User: The target is the ribosomal protein S18 acetylase RimI-like enzyme from Sphingobacterium.

Target sequence: MKKIVTVNKENAGLVYGLFNLYRVFYGKEPDLALARKYIDERVRQADSIIFVALEDGVPIGFTQLYPSFSSARLVKNWIINDLYVLEDSRSQGVGTLLLERAFHEAAKRGATAVLISTQQTNRTARRLYQYLGFREKEQASEFVDYWLELDTDGRRDG

Starting binder: MIEVNLPEIDFTPEEKEVFLTMLSYFILSGGGLIDIEIDEETDERIEKYAPSISRKVRKWQDSR

Structure prediction before any mutation:
């Protein structure tokens, strides 16, 4: 039986392994201790929303939403920043269940949109993007992002 | 950045399911960063509903 649960400080352990695997899936080095520390901080600060899919109590996928504030629209929307499903579970509609929950939660919290940041770089992604029906819209392309790396105690990579 | 207001799109229950299925695979792949294989049964459902989904999404976007 598949079930979607919200992660909180009592059950954050459900997502540590999945988050570590998610990072490896996107080319990062495995580091369970750092994954745990990151997730615990998000839960402690309450600055994201995390859903975990369980199959018979076993974690098989997750999604994490970050806030996105728009002063111009006077709204707090949500970005689906992370979505990951174990390879053996991908043909079972788990991602669909996670997204249903994410869209529902965003609307419940007053969002007028759910945001997805992505690009279409291979045949499968181009096909799906076309089928999803989204049109390219003019973006605020005249903004330039600047960043300044902050000093730390020397424990950050890069 | 893609914005979606799902309740404003006039999907049937089947179209909504397939839309979210396509979106989940699209997000999982990082927009194409990682090549994700979709099983044949799921792919057949995507092909079946994609034309009506695409039309309805574009209609919704044009009305905004």
């Amino acid at each position: 039986m598949k079930k979607i649960v919200t992660v909180n400080k009592e059950n954050a352990g459900l997502v540590y392994g999945l988050f570590n695997l998610y990072r490896v899936f996107y080319g990062k080095e495995p580091d369970l201790a750092l994954a745990r520390k990151y997730i615990d901080e998000r839960v402690r600060q309450a600055d994201s929303i995390i859903f975990v899919a369980l199959e018979d109590g076993v974690p098989i996928g997750f999604t994490q939403l970050y806030p996105s504030f728009s002063s111009a629209r006077l709204v707090k929307n949500w970005i689906i920043n992370d979505l990951y499903v174990l390879e053996d579970s991908r043909s079972q509609g788990v991602g669909t269940l996670l997204l249903e929950r994410a869209f529902h939660e965003a609307a419940k919290r007053g969002a007028t949109a759910v945001l997805i940041s992505t690009q279409q770089t291979n045949r499968t992604a181009r096909r799906l993007y076309q089928y999803l029906g989204f049109r390219e819209k003019e973006q605020a392309s005249e903004f330039v992002d600047y960043w300044l790396e902050l000093d730390t105690d020397g424990r950050r990579d890069g | 950045m893609i914005e979606v207001n799902l309740p404003e799109i006039d999907f049937t229950p089947e179209e909504k399911e397939v839309f979210l299925t396509m979106l989940s695979y699209f997000i999982l792949s990082g927009g194409g960063l990682i090549d994700i294989e979709i099983d044949e049964e799921t792919d057949e459902r995507i092909e079946k509903y994609a034309p009506s989904i695409s039309r309805k999404v574009r209609k919704w976007q044009d009305s905004r």

All structures and binding effects here are computed predictions that only experiments could confirm. What does the binder edit Leu20→Thr do?

Advisor: It gives a far poorer predicted binder. Leu20, in the binder's first helix, rests against target Glu100 and Phe103. With threonine, no reliable binding arrangement emerges, so its contacts are unknown. A shorter, polar side chain that is less suited to helices probably cannot replace leucine here. The starting binder remains the parent sequence.

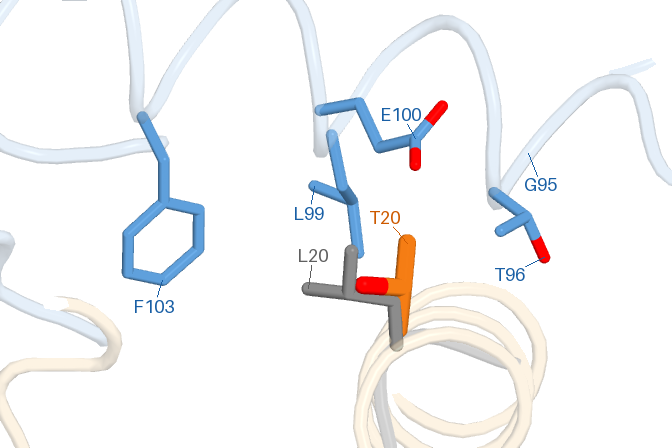
Leu20→Thr, overlaid on the earlier pose, with the old side chain gray, the new one orange, and target residues including Glu100 and Phe103 blue. Throughout, dashed lines are the polar contacts of just the one model drawn; some don't hold up in repeat predictions, and the text doesn't count them.

User: What about Leu28→Met/Leu33→Lys/Arg58→Gln?

Advisor: This trial comes out ahead in the prediction and becomes the parent sequence. In the first helix, Met28 trades contact with target Phe25 for Leu83 and Val85. Loop residue Lys33 meets target Tyr26 and hydrogen-bonds through its backbone to Thr121, which leucine only grazed. In the second helix, Gln58 replaces a positive charge near target Arg135 with a hydrogen bond to it. Any of these edits could contribute.

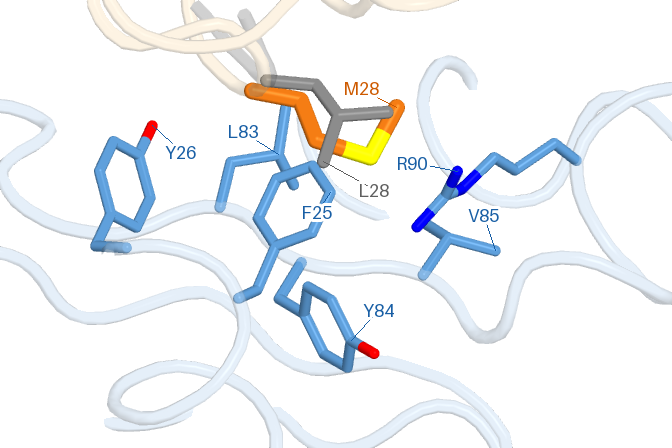
Leu28→Met with target Phe25, Tyr26, Leu83, Tyr84, Val85 and Arg90.

User: How does Val57→Ile fare?

Advisor: It falls far behind in the prediction. Val57, in the second helix, lies against target Leu132, Gly133 and Phe134, whereas isoleucine keeps only Leu132. Binder Val4 and Leu23 also lose hydrophobic contacts, suggesting that the extra carbon disturbs a close fit.

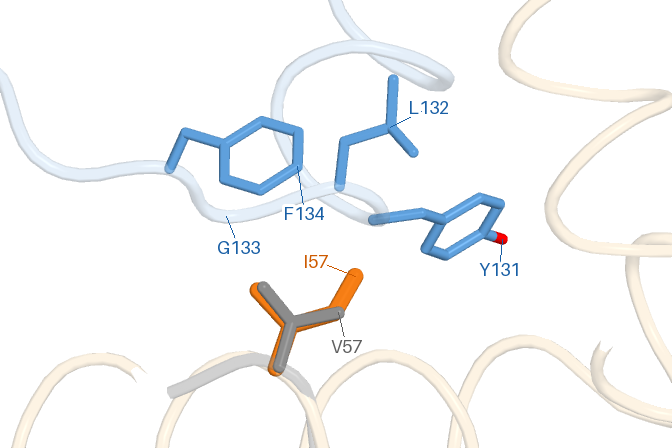
Val57→Ile beside target Tyr131, Leu132, Gly133 and Phe134.

User: And Glu3→Gln/Phe19→Tyr/Ala50→Ser?

Advisor: The result is a poorer predicted binder. In the binder's strand, neutral Gln3 gives up the salt bridge to target Arg73. Tyr19, in the first helix, keeps target Leu132 but loses Phe134, while Ser50, in the second, still touches target Tyr131. Lost charge pairing or new hydroxyls on a hydrophobic surface could be responsible.

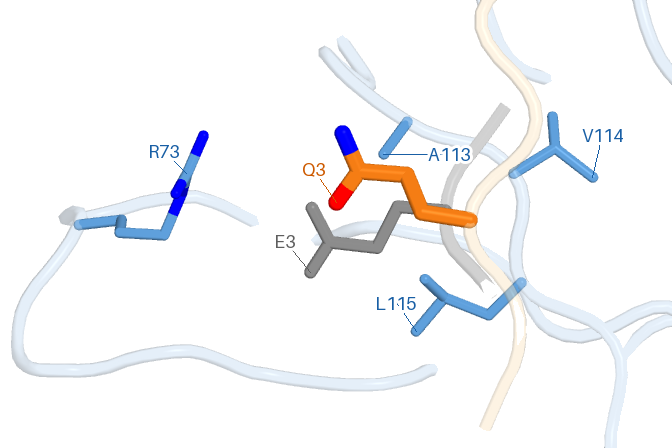
Glu3→Gln with target Arg73, Ala113, Val114 and Leu115.

User: What happens with Ile2→Met?

Advisor: It comes out far behind in the prediction. This strand position keeps its backbone hydrogen bond to target Ile116 and its packing, even adding Tyr129, although binder Gln58 loses its hydrogen bond to target Arg135. The contacts do not explain so large a drop; isoleucine's preference for strands may matter.

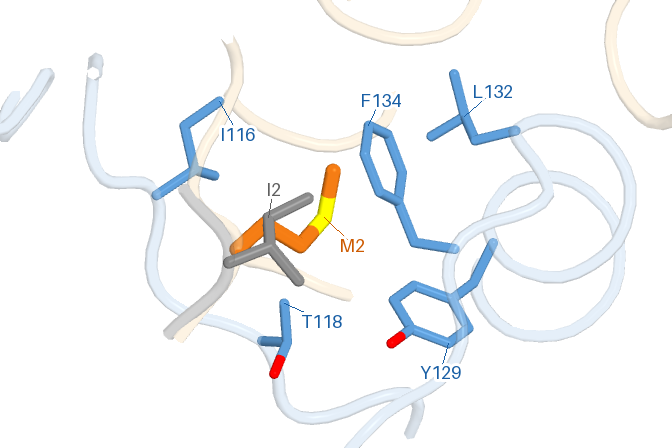
Ile2→Met among target Ile116, Thr118, Tyr129, Leu132 and Phe134.

User: What is the effect of Leu6→Glu?

Advisor: It makes a much poorer predicted binder. Leu6, in the loop after the strand, covers target Phe103, while glutamate finds no lasting partner. Binder Val4 also loses Phe103, and Asn5 loses its hydrogen bond to target Thr112. A charge seems ill suited to this hydrophobic patch.

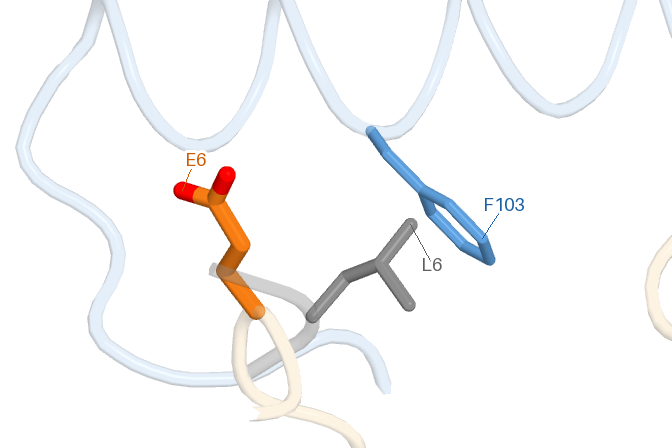
Leu6→Glu next to target Phe103.

User: How about Met1→Leu?

Advisor: It comes out about level in the prediction, so the parent sequence stays. The binder's terminal methionine touches target Ile79, Leu115 and Ile116, and leucine touches Ser117 instead. The chain end appears to tolerate either arrangement.

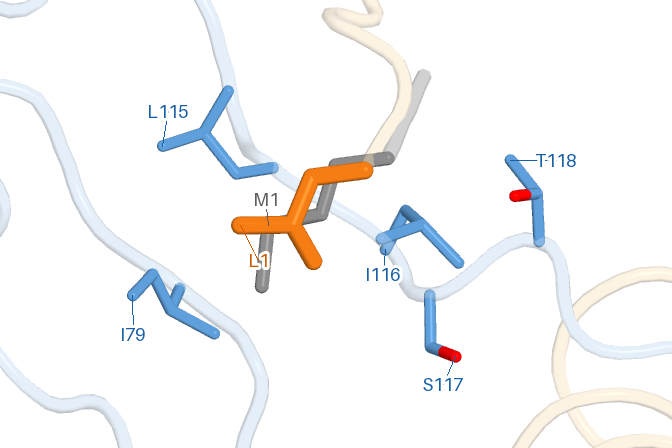
Met1→Leu near target Ile79, Leu115, Ile116 and Ser117.

User: What does Phe19→Leu do?

Advisor: The prediction puts it far behind. Phe19 reaches from the first helix to target Leu132 and Phe134, and the leucine variant cannot be placed on the target with confidence. Hydrophobicity alone seems insufficient, so the ring's size and shape probably count.

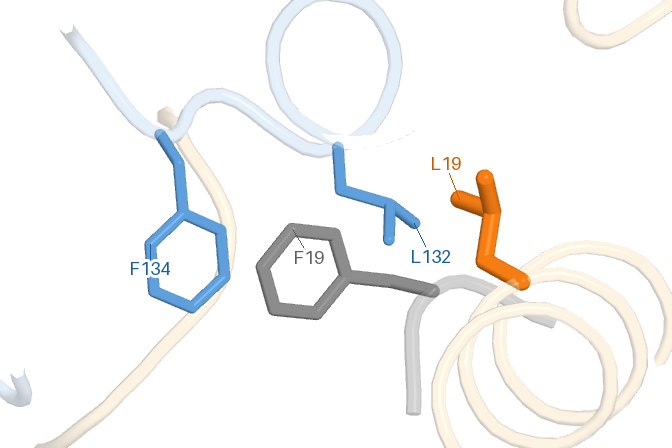
Phe19→Leu with target Leu132 and Phe134.

User: And Met22→Ala?

Advisor: This is a better predicted binder and the new parent sequence. Met22, in the first helix, contacts target Leu128, Tyr131 and Leu132, while alanine retains only Leu132. Binder Gln58 also shifts its hydrogen bond from target Arg135 to the Gly133 backbone. Reduced contact does not itself explain the gain, but alanine may relieve crowding or steady the helix.

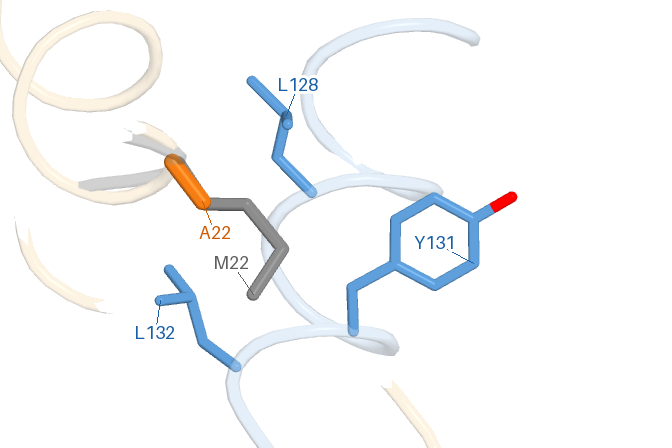
Met22→Ala beside target Leu128, Tyr131 and Leu132.

User: How does Asp43→Glu compare?

Advisor: It comes out ahead in the prediction and is carried into the parent sequence. Both acids form a salt bridge from the second helix to target Arg127, though the longer glutamate may do so more comfortably. Elsewhere, binder Ser29 gains hydrogen bonds to target Asn122 and binder Phe26 reaches target Gln120, while some other contacts lapse, so the benefit could be indirect.

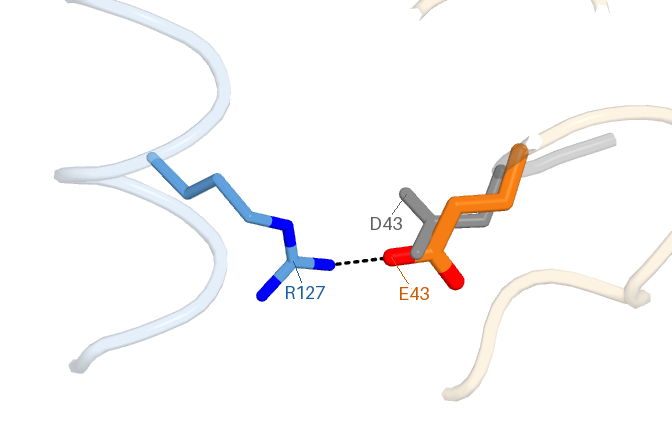
Asp43→Glu with target Arg127.

User: What comes of Leu23→Ala/Gly32→Ile/Ala50→Ile?

Advisor: Together they make a far poorer predicted binder. Leu23, in the first helix, nestles among target Leu99, Phe103, Ile116 and Leu132, whereas alanine merely brushes Leu99. Loop residue 32 loses its backbone hydrogen bond to target Thr121, and Ile50 stays against target Tyr131. An emptied hydrophobic pocket is a plausible cause, but the trial does not separate the edits.

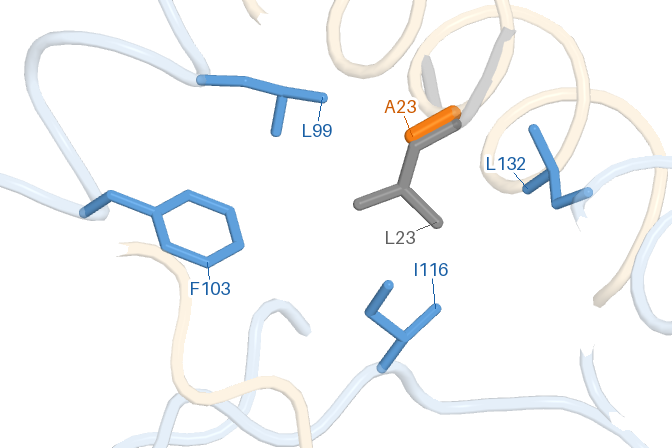
Leu23→Ala among target Leu99, Phe103, Ile116 and Leu132.

User: What about Phe26→Pro/Met28→Leu/Ile34→Ser?

Advisor: That combination lands far behind in the prediction. Binder Phe26 fills a broad site including target Ile116, Ala125, Leu128, Tyr129 and Leu132. Proline keeps only Ala125 and Leu128, and may distort the first helix. Leu28 retains methionine's packing partners but loses the backbone hydrogen bond to target Tyr26. Loop residue Ser34 stays on target Phe25 and adds a hydrogen bond to Arg90. The share due to each edit is unknown.

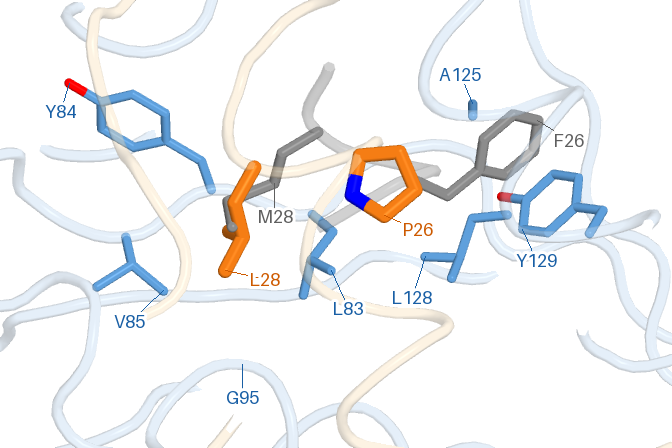
Phe26→Pro/Met28→Leu with target Leu83, Tyr84, Val85, Ala125, Leu128 and Tyr129.

User: How does Ile46→Arg turn out?

Advisor: It is a much poorer predicted binder. Ile46, in the second helix, leans on target Tyr131, and the arginine variant yields no trustworthy bound structure. A long, charged side chain is probably a poor substitute for compact hydrophobic packing against that ring.

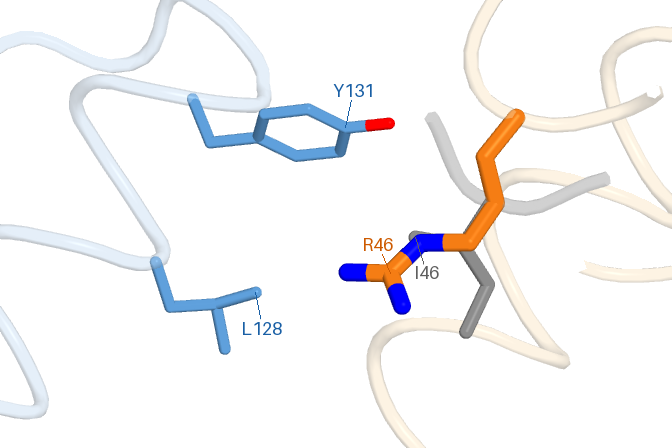
Ile46→Arg near target Leu128 and Tyr131.

User: And Gly30→Leu?

Advisor: It comes out behind in the prediction. Gly30, at the end of the first helix, hydrogen-bonds through its backbone to target Thr121, while leucine only skims Gln119. Nearby, binder Ser29 and Gly32 lose hydrogen bonds to target Asn122 and Thr121, respectively. Glycine likely allows a close turn that a bulky residue hinders.

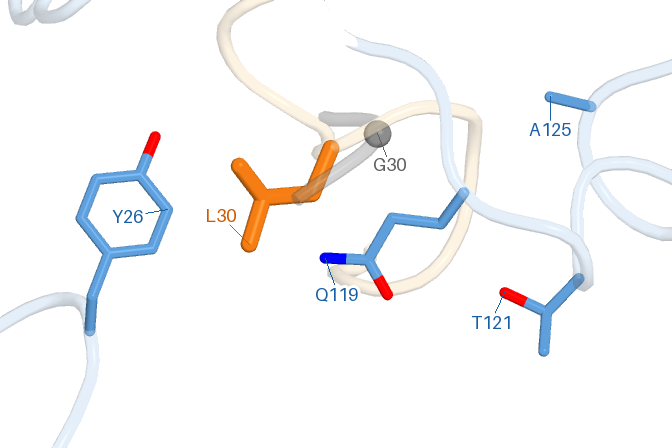
Gly30→Leu with target Tyr26, Gln119, Thr121 and Ala125.

User: What does Ile53→Leu do?

Advisor: The prediction is essentially unchanged, and the parent sequence keeps isoleucine. Either side chain in this part of the second helix makes only glancing contact with target Tyr131 and Leu132, which may be why the swap matters little.

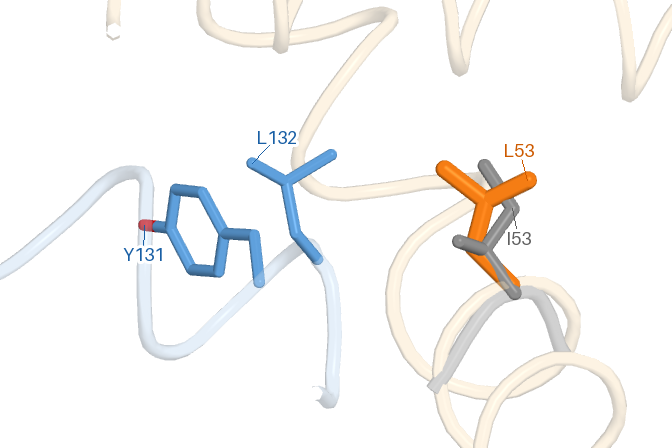
Ile53→Leu beside target Tyr131 and Leu132.

User: How does Asn5→Phe/Glu47→Asn/Gln61→Ile fare?

Advisor: It comes out far behind in the prediction. Loop residue 5 exchanges its hydrogen bond to the target Thr112 backbone for contact with Ala113. In the second helix, Asn47 still hydrogen-bonds to target Tyr131 but no longer lies against it. Ile61 loses both target Phe134 and the hydrogen bond to the Arg135 backbone. Nonpolar side chains cannot supply the missing bonds, which may explain part of the combined loss.

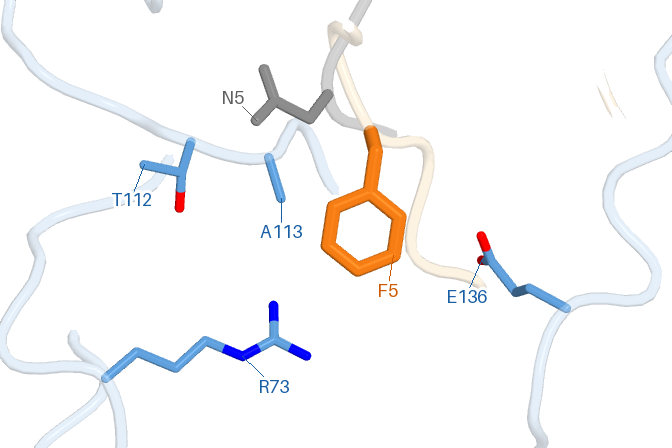
Asn5→Phe with target Arg73, Thr112, Ala113 and Glu136.

User: What happens with Ser24→Thr/Ser29→Thr/Glu43→Asn?

Advisor: The variant is a poorer predicted binder. In the first helix, Thr24 keeps target Gly95 but trades Leu99 for Leu83, and Thr29 loses serine's hydrogen bonds to target Asn122. Asn43 makes a hydrogen bond to target Arg127 in place of the salt bridge. Added branching in the helix, the missing charge or both could be at work.

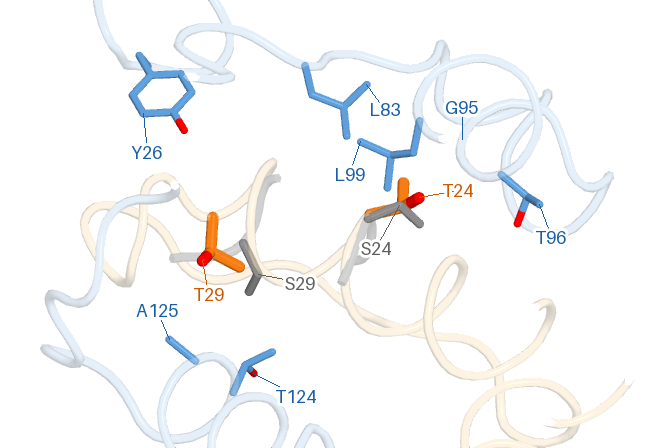
Ser24→Thr/Ser29→Thr with target Tyr26, Leu83, Gly95, Leu99 and Ala125.

User: And Asn5→Thr?

Advisor: This edit leaves the design far behind in the prediction. Threonine preserves the hydrogen bond to the target Thr112 backbone but loses asparagine's packing there. Farther away, binder Ser29 loses its backbone hydrogen bond to target Asn122 as other contacts rearrange. The bond to Thr112 is apparently not enough, though the size of the drop is hard to explain.

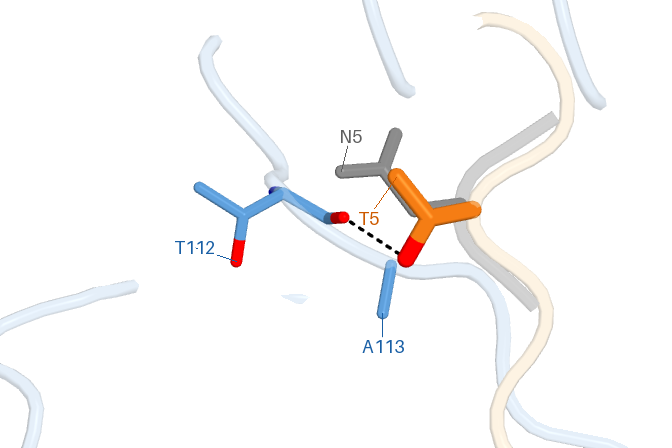
Asn5→Thr beside target Thr112 and Ala113.

User: Which design is best overall?

Advisor: The parent sequence carrying Met22→Ala/Leu28→Met/Leu33→Lys/Asp43→Glu/Arg58→Gln. It is a far better predicted binder than the start, with a confidently modelled interface.

Final binder: MIEVNLPEIDFTPEEKEVFLTALSYFIMSGGGKIDIEIDEETEERIEKYAPSISRKVQKWQDSR

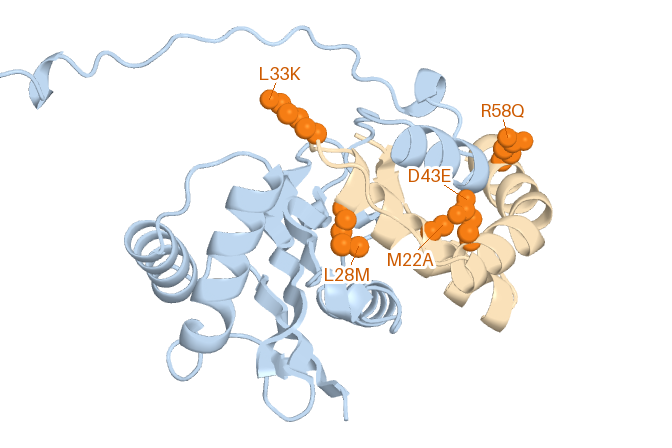
The whole final complex, with the target pale blue, the binder pale orange and side chains that differ from the start as orange spheres.

User: What does this target want from a binder?

Advisor: The predictions favor a closely fitted hydrophobic core. Binder Leu6 and Leu20 cover target Phe103, binder Phe19 and Val57 meet target Phe134, and binder Ile46 rests on target Tyr131. In the binder's strand, Ile2 pairs with target Ile116. Binder Leu23 and Phe26 also look central, although they are changed only alongside other residues.

Around that core, the predictions favor small side chains at binder Ala22 and Gly30, asparagine at position 5, and glutamate at 43 facing target Arg127. Support for binder Met28, Lys33 and neutral Gln58 comes from combined edits, as does support for Glu3's salt bridge and the hydrogen bonds of Ser29 and Gln61. Binder positions 1 and 53 accept leucine without predicted gain.

The predictions argue against charges at binder positions 6 and 46, smaller side chains at 19 and 20, and bulk at 30. Even mild edits such as Ile2→Met and Val57→Ile are strongly disfavored, which suggests that this target is selective about side-chain shape as well as hydrophobicity.